Designing a minibinder for a DUF3617 family protein

The target is a DUF3617 family protein from Hyphomicrobiales.

Target sequence: MTRFSNKFIQAGLIASGISAFLLGAPIAMSAQPEIPAGAGISSWVDNGSGGKYTLQILEGTLPEAGTSVTAKVLSDSNCAPDEEGINHCENVIRMPDGSKLKGIDNHRMSVNRCLLAGEKVTISRLTDGWATVLTKDAKKSK

Starting binder sequence: QTLLEQYRELEKQGKMGDPRVKELLQQMEAQLPNLSGKERIQVEYYRIKYEQYAEFRRRERQEQ

Predicted complex (target, then binder):
Amino acid sequence: MTRFSNKFIQAGLIASGISAFLLGAPIAMSAQPEIPAGAGISSWVDNGSGGKYTLQILEGTLPEAGTSVTAKVLSDSNCAPDEEGINHCENVIRMPDGSKLKGIDNHRMSVNRCLLAGEKVTISRLTDGWATVLTKDAKKSK
Amino acid sequence: QTLLEQYRELEKQGKMGDPRVKELLQQMEAQLPNLSGKERIQVEYYRIKYEQYAEFRRRERQEQ
Repeated sequence: MTRFSNKFIQAGLIASGISAFLLGAPIAMSAQPEIPAGAGISSWVDNGSGGKYTLQILEGTLPEAGTSVTAKVLSDSNCAPDEEGINHCENVIRMPDGSKLKGIDNHRMSVNRCLLAGEKVTISRLTDGWATVLTKDAKKSK
Repeated sequence: QTLLEQYRELEKQGKMGDPRVKELLQQMEAQLPNLSGKERIQVEYYRIKYEQYAEFRRRERQEQ
């Protein structure tokens, strides 16, 4: 059985002092989470279409389900693309109560722009750990 | 502190309108011949991202 590419199998060393290494299991690094139900997209490439972004929340508290708030993007950073060309931009967002959200915008920035520092957005809960973020472009798309 | 670290610090602070952001980007682009393929991809993404920010701010001013 020949293994190469990103796969490793690691067997522990036997106490005999002869090192017979099996390749360890590779970490299959796609930084792309599964798309949550209700996001309305089938690929992260399309995240941001029509000014609507599905944001993966790492820290902070979302509004109660069924409500929305106006908030401000404070920063957009760490947008380097993964091997499949999907950006994982970190956004810090100031909520109207002064609290902050930190989230990841998984998207392809050559298709849909990043959420940008200084931008006012509307935030609602999509599901636990996920927000819907609407830009001004979403209001204009009507 | 490297050029990239200075750039990332300004990004993290939300200071994309600071003239140092464009200056740092230009300095990183001047180093392209000396960069690895991975490093060049990083500089290219910073360039694209800066252009998106600049275009967004320009459009906001026109919509005033």

All structures and binding effects here are computed rather than measured, and may be mistaken.

1. What happens when binder Gly14, in a loop, changes to Leu and Lys49, in helix 3, to Tyr? Prediction: the variant scores below the starting design, which remains the current lead. Lys49 forms a salt bridge with target Asp76 and hydrogen-bonds to its backbone, while Gly14 grazes target Leu74, Ser75 and Ala117. The variant cannot be placed reliably on the target. Lost charge or added bulk could be responsible, and neither swap can be singled out.

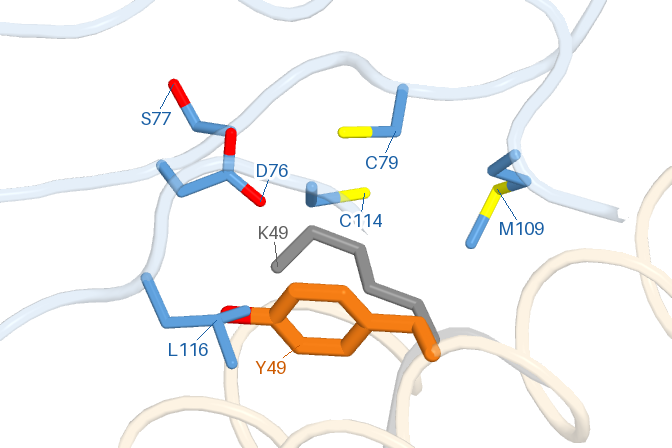
Lys49 to Tyr near target Asp76, Cys79 and Met109, with the old side chain gray, the new one orange and target residues blue. The close-ups each come from a single predicted structure, whose polar contacts are dashed; the text goes by what most predictions agree on, which may be fewer bonds.

2. How does the binder fare with Ile48 to Met, in helix 3? Prediction: binding is improved, and this variant becomes the current lead. Isoleucine rests against target Met109, whereas methionine reaches Ser110 as well. The binder also shifts, bringing its Phe56 against target Gly118. A longer, unbranched side chain may follow this target loop more easily.

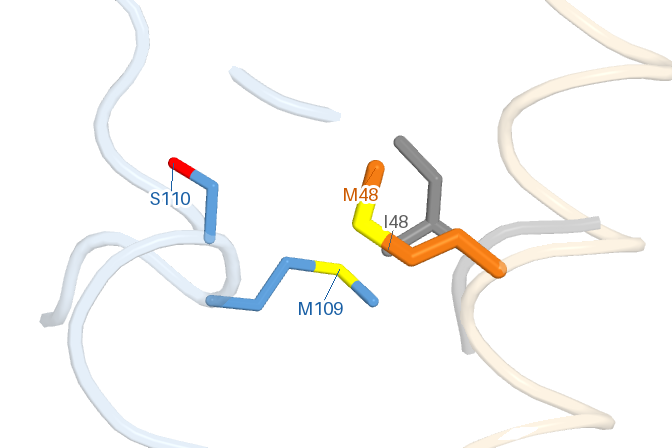
Ile48 to Met beside target Met109 and Ser110.

3. What does Glu11 to His do in the binder's first helix? Prediction: it is expected to reduce affinity sharply. Glutamate lies against target Ser77, and with histidine the model finds no dependable binding arrangement. A mostly neutral ring may be a poor substitute for a flexible, acidic side chain here.

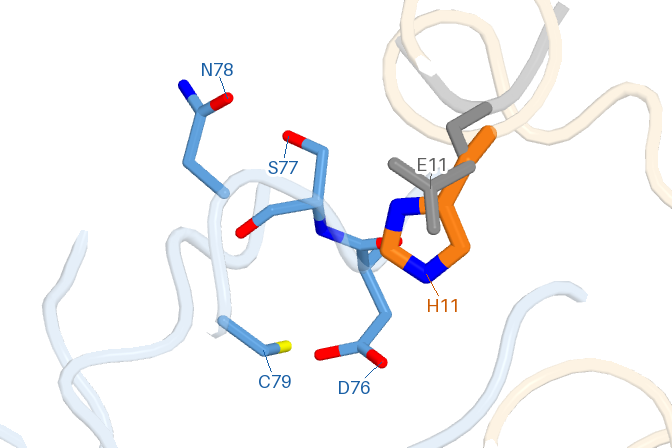
Glu11 to His, overlaid on the earlier design's pose, with target Asp76, Ser77 and Asn78.

4. What if helix 3 takes both Lys49 to Arg and Gln52 to Arg? Prediction: the pair is inferior to the current lead by the score. Arg49 keeps lysine's interactions with target Asp76. Gln52 hydrogen-bonds to the backbone of target Met109 and Cys114, but Arg52 loses the Cys114 bond and puts a positive charge beside target Arg113. As the binder shifts, its Lys12 backbone gains a hydrogen bond to target Ser75 and its Phe56 leaves target Gly118. Position 52 is a plausible cause, though it is not tested alone.

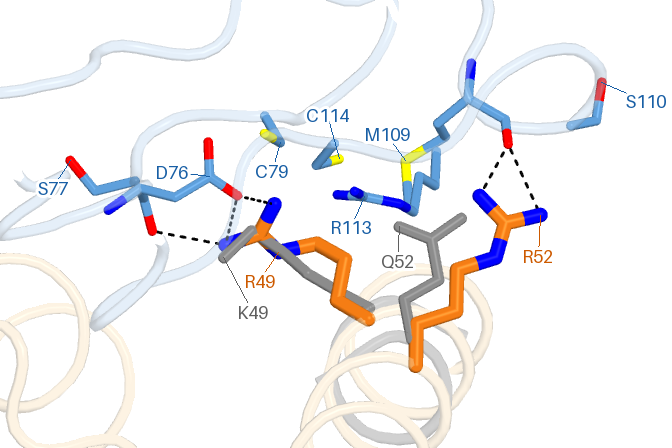
Lys49 to Arg and Gln52 to Arg among target Asp76, Met109, Arg113 and Cys114.

5. Does Thr2 to Tyr, near the binder's N-terminus, make a difference? Prediction: the variant scores far below the current lead. Neither residue keeps a consistent contact with the target, so the interface does not explain the drop.

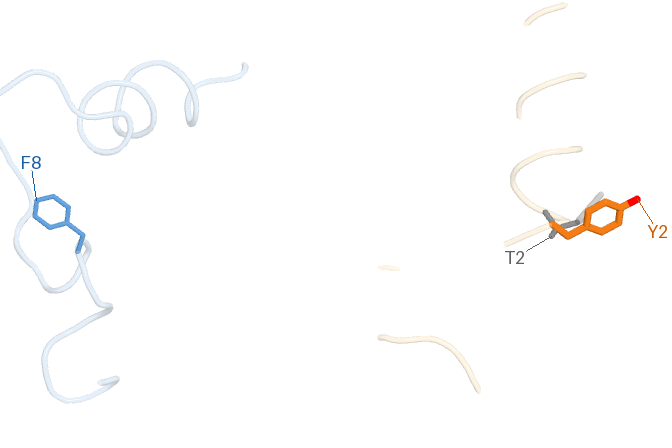
Thr2 to Tyr, shown with target Phe8.

6. How about Thr2 to Lys at that same loop position? Prediction: binding is reduced, though less than with tyrosine. Lysine also makes no lasting contact with the target, leaving the cause unclear.

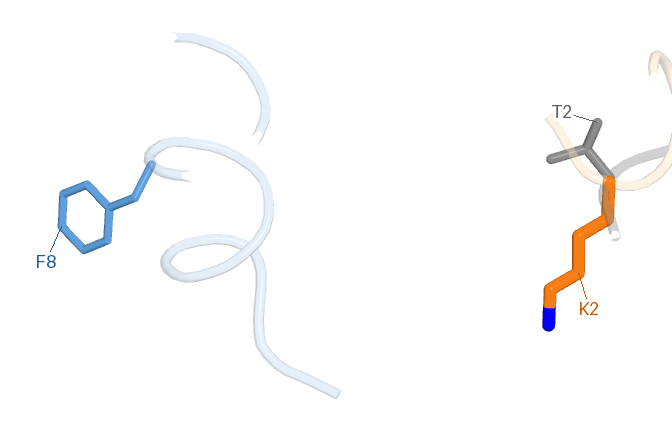
Thr2 to Lys, shown with target Phe8.

7. What comes of pairing Gly14 to Tyr with Gln52 to Tyr in the binder? Prediction: affinity is expected to be greatly reduced, and the modelled placement becomes uncertain. Tyrosine lacks the amide that Gln52 offers to the backbone of target Met109 and Cys114, and a ring may crowd the spot where Gly14 skims the target. Either swap, or both, could account for the loss.

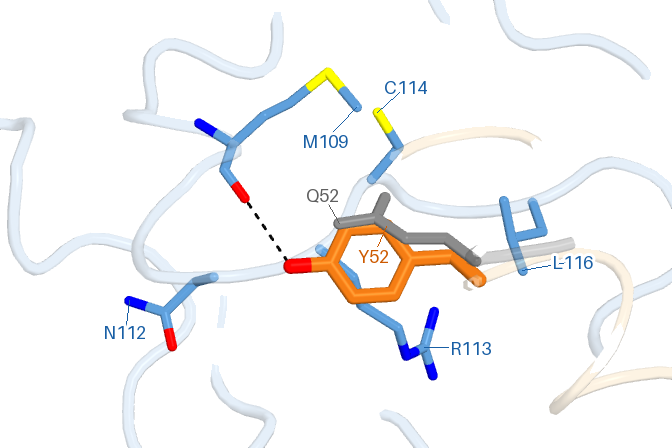
Gln52 to Tyr near target Met109, Arg113 and Cys114.

8. How does Glu11 to Asn, in helix 1, compare with the current lead? Prediction: it is far inferior by the score. Where glutamate sits against target Ser77, asparagine yields no trustworthy complex. It is shorter and uncharged, which suggests that polarity alone is not enough here.

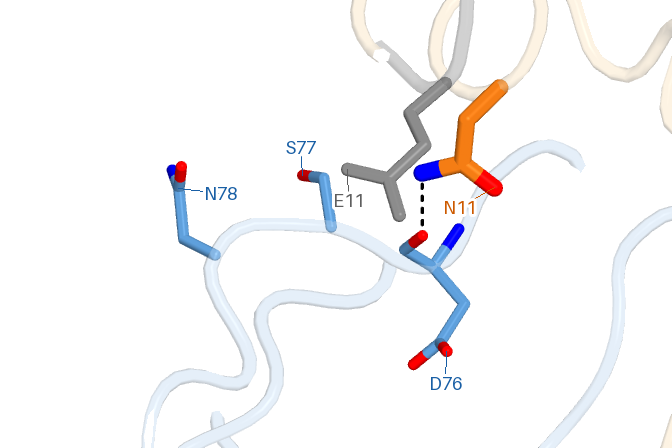
Glu11 to Asn beside target Asp76, Ser77 and Asn78.

9. What follows from Arg8 to Ser in helix 1, together with Gly17 to Asp in a binder loop? Prediction: binding is greatly improved, and both swaps enter the current lead. Arg8 has no consistent target contact, while Ser8 brushes target Asn78. Position 17 makes no lasting contact either way, but binder Ile41 now meets target Pro81. These small changes hardly explain so large a gain. The more negative net charge or an altered loop might contribute, and the credit belongs to the pair.

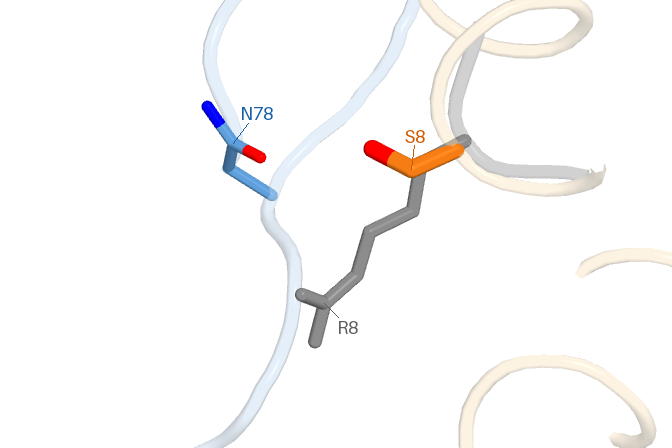
Arg8 to Ser next to target Asn78.

10. What is the effect of Phe56 to Asn in helix 3? Prediction: this variant scores far below the current lead. The phenyl ring covers target Leu116, Gly118 and Glu119, whereas asparagine reaches only Leu116. Binder Ile41 also loses target Pro81. This patch appears to need a broad nonpolar surface, which a small amide cannot supply.

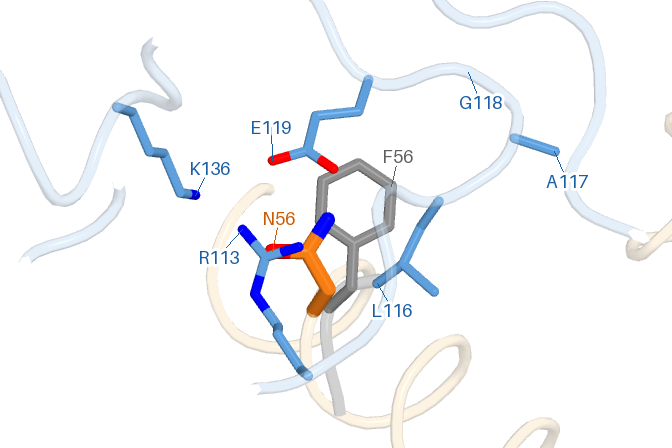
Phe56 to Asn with target Leu116, Gly118 and Glu119.

11. Where does Met48 to Phe leave the binder? Prediction: the swap is expected to reduce affinity. Both side chains touch target Met109 and Ser110. Elsewhere, binder Tyr45 gains contact with target Cys79 and Ala80, including a hydrogen bond to the Cys79 backbone, while binder Ile41 parts from target Pro81. The rigid ring may seat helix 3 less favorably despite the added contacts.

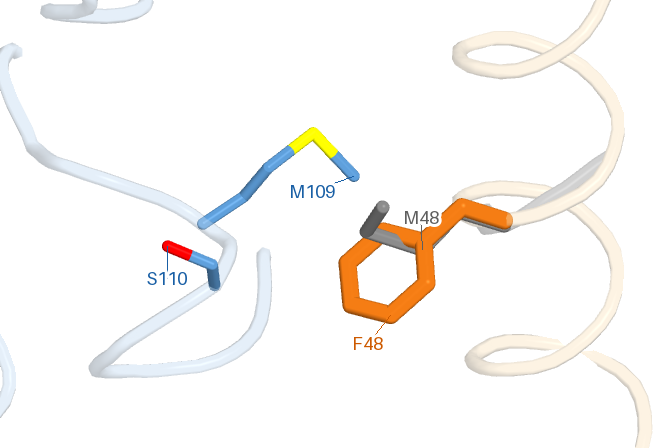
Met48 to Phe by target Met109 and Ser110, with the old binder overlaid on the new pose.

12. How does Glu11 to His behave now that the binder carries Ser8 and Asp17? Prediction: binding is again greatly reduced. This time the complex can be modelled, and histidine only skims target Ser75, Asp76 and Ser77, where glutamate fits against Ser77. The preference for glutamate thus holds in both backgrounds.

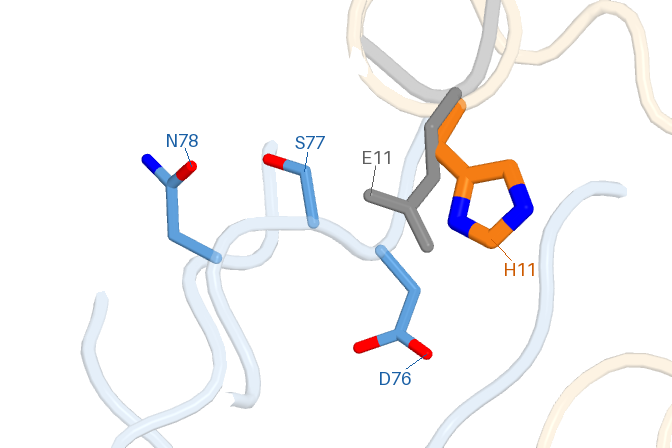
Glu11 to His alongside target Asp76, Ser77 and Asn78.

13. What happens with Tyr45 to Val in helix 3? Prediction: the variant scores above the current lead and replaces it. Just before the swap, tyrosine contacts target Pro81, Asn87 and Met109. Valine keeps Met109 and trades the others for Cys79. A compact nonpolar side chain may fit between these target loops better than a large ring.

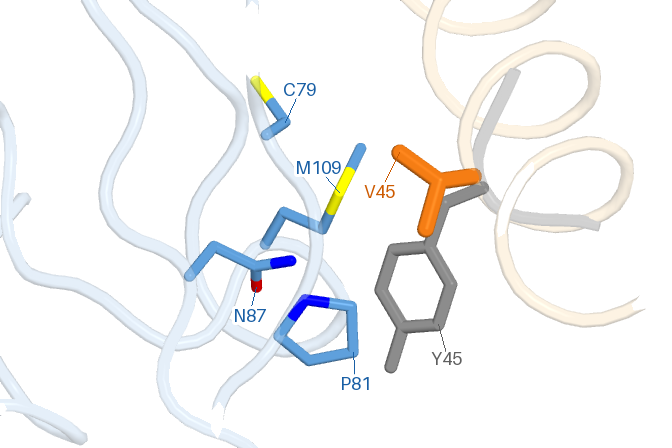
Tyr45 to Val among target Cys79, Pro81, Asn87 and Met109.

14. What about Val45 to Ile with Arg59 to Tyr, both in helix 3? Prediction: the combination is inferior by the score. Isoleucine retains target Cys79 and Met109 and adds Pro81. Arg59, however, forms a salt bridge with target Asp137, and tyrosine finds no stable partner. Losing that charge pair is a likely cost, although the larger residue at 45 cannot be ruled out.

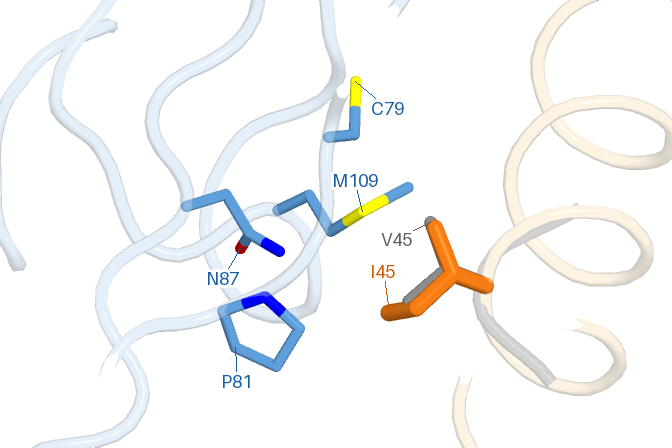
Val45 to Ile near target Cys79, Pro81 and Met109.

15. How does the binder respond to Val45 to Pro? Prediction: binding is reduced. Valine sits against target Cys79 and Met109, but proline makes only glancing contact with these and Pro81, and binder Ile41 loses its own contact with target Pro81. Proline lacks the backbone NH used in helical hydrogen bonding, so it may distort helix 3.

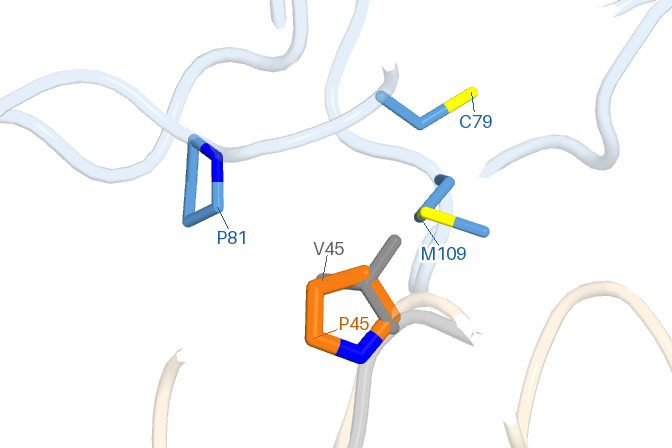
Val45 to Pro with target Cys79, Pro81 and Met109, the old binder overlaid on the new pose.

16. What does Tyr53 to Gln do in helix 3? Prediction: binding is essentially unchanged, so the current lead keeps tyrosine. Tyr53 lightly touches target Leu116 and Ala117, while glutamine hydrogen-bonds to the Ala117 backbone. Binder Lys49 also gains contact with target Met109, and binder Glu63 a salt bridge with target Lys140. The new polar interactions may only repay the cost of shedding water.

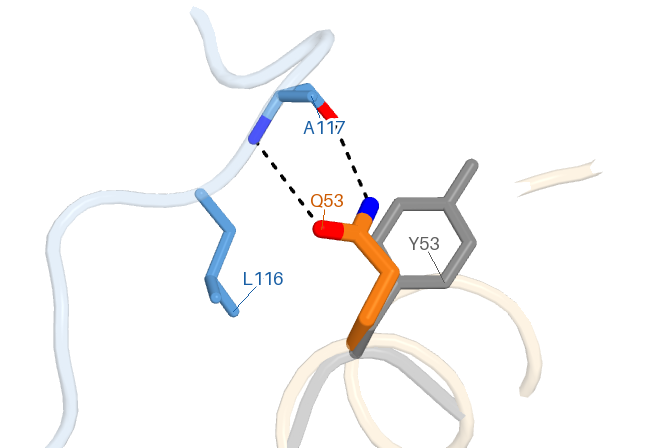
Tyr53 to Gln beside target Leu116 and Ala117.

17. What results from Glu11 to Trp in helix 1 plus Glu60 to Arg in helix 3? Prediction: the variant scores far below the current lead. Tryptophan gives up target Ser77 and merely grazes Ser75 and Asp76. Glu60 brushes target Gly118, whereas Arg60 brings a like charge close to target Lys136. Binder Met16 gains target Ala117, binder Lys49 trades packing against target Asp76 for Met109, and binder Gln52 loses target Leu116. Earlier variants point to position 11, and repulsion may add to the cost.

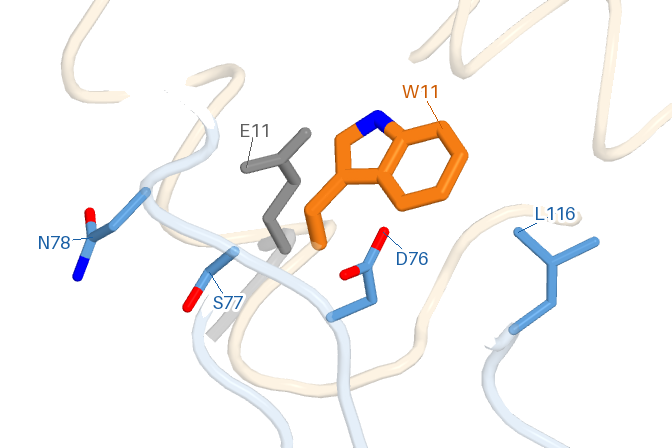
Glu11 to Trp near target Asp76, Ser77, Asn78 and Leu116.

18. How does Lys49 to Met, in helix 3, affect the binder? Prediction: it scores about level with the current lead and is not carried forward. Methionine loses the salt bridge and backbone hydrogen bond to target Asp76, yet still lies against Asp76 and Cys79. The packing of a long, flexible side chain may therefore matter more here than its charge.

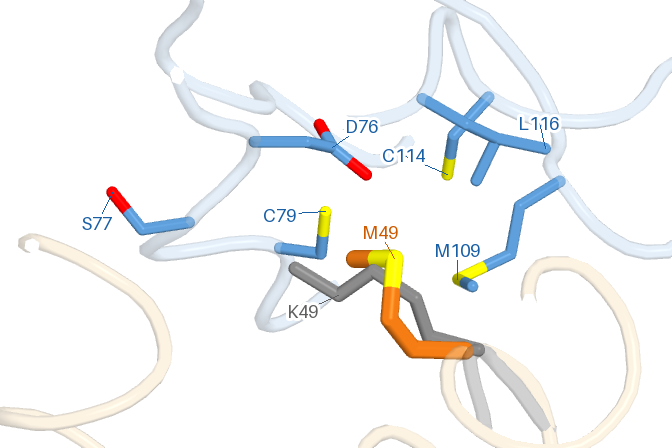
Lys49 to Met with target Asp76, Cys79 and Met109.

The best design overall is variant 13, which carries Arg8 to Ser, Gly17 to Asp, Tyr45 to Val and Ile48 to Met. It scores far above the starting design, and its interface is predicted with confidence.

Final binder sequence: QTLLEQYSELEKQGKMDDPRVKELLQQMEAQLPNLSGKERIQVEVYRMKYEQYAEFRRRERQEQ

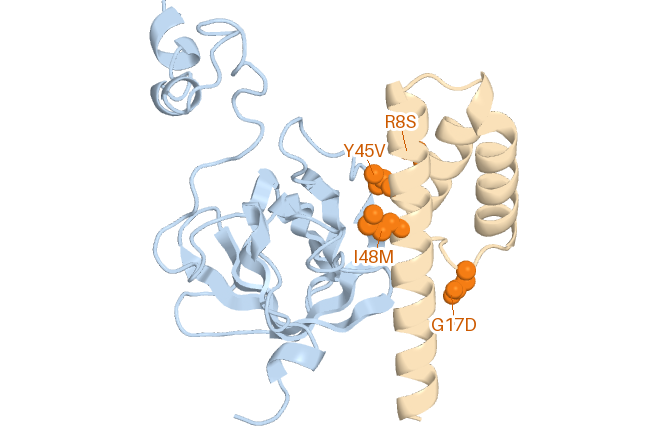
The whole final complex, with the target pale blue, the binder pale orange and side chains that differ from the start as orange spheres.

The predictions favor a binder that lays helix 3 across the target's loops around Cys79 and Met109, using nonpolar side chains of suitable shape. Binder Ile41 meets target Pro81, a compact valine at 45 fits target Cys79 and Met109, and a flexible methionine at 48 spans target Met109 and Ser110. Farther along, a phenyl ring at 56 covers target Leu116, Gly118 and Glu119.

Among the binder's polar residues, the clearest preference is for Glu11 against target Ser77. Gln52, bonding to the target backbone, and Arg59, pairing with target Asp137, also look worth keeping, though that evidence comes from paired swaps. Binder Glu63 pairs with target Lys136 but is untested, and position 49 accepts lysine or methionine. Ser8 with Asp17, and threonine at 2, are favored for reasons the contacts leave open.

The predictions argue against histidine or asparagine at binder position 11, asparagine at 56, proline at 45 and phenylalanine at 48. More tentatively, they also disfavor bulk at binder position 14 and positive charges facing target Arg113 or Lys136.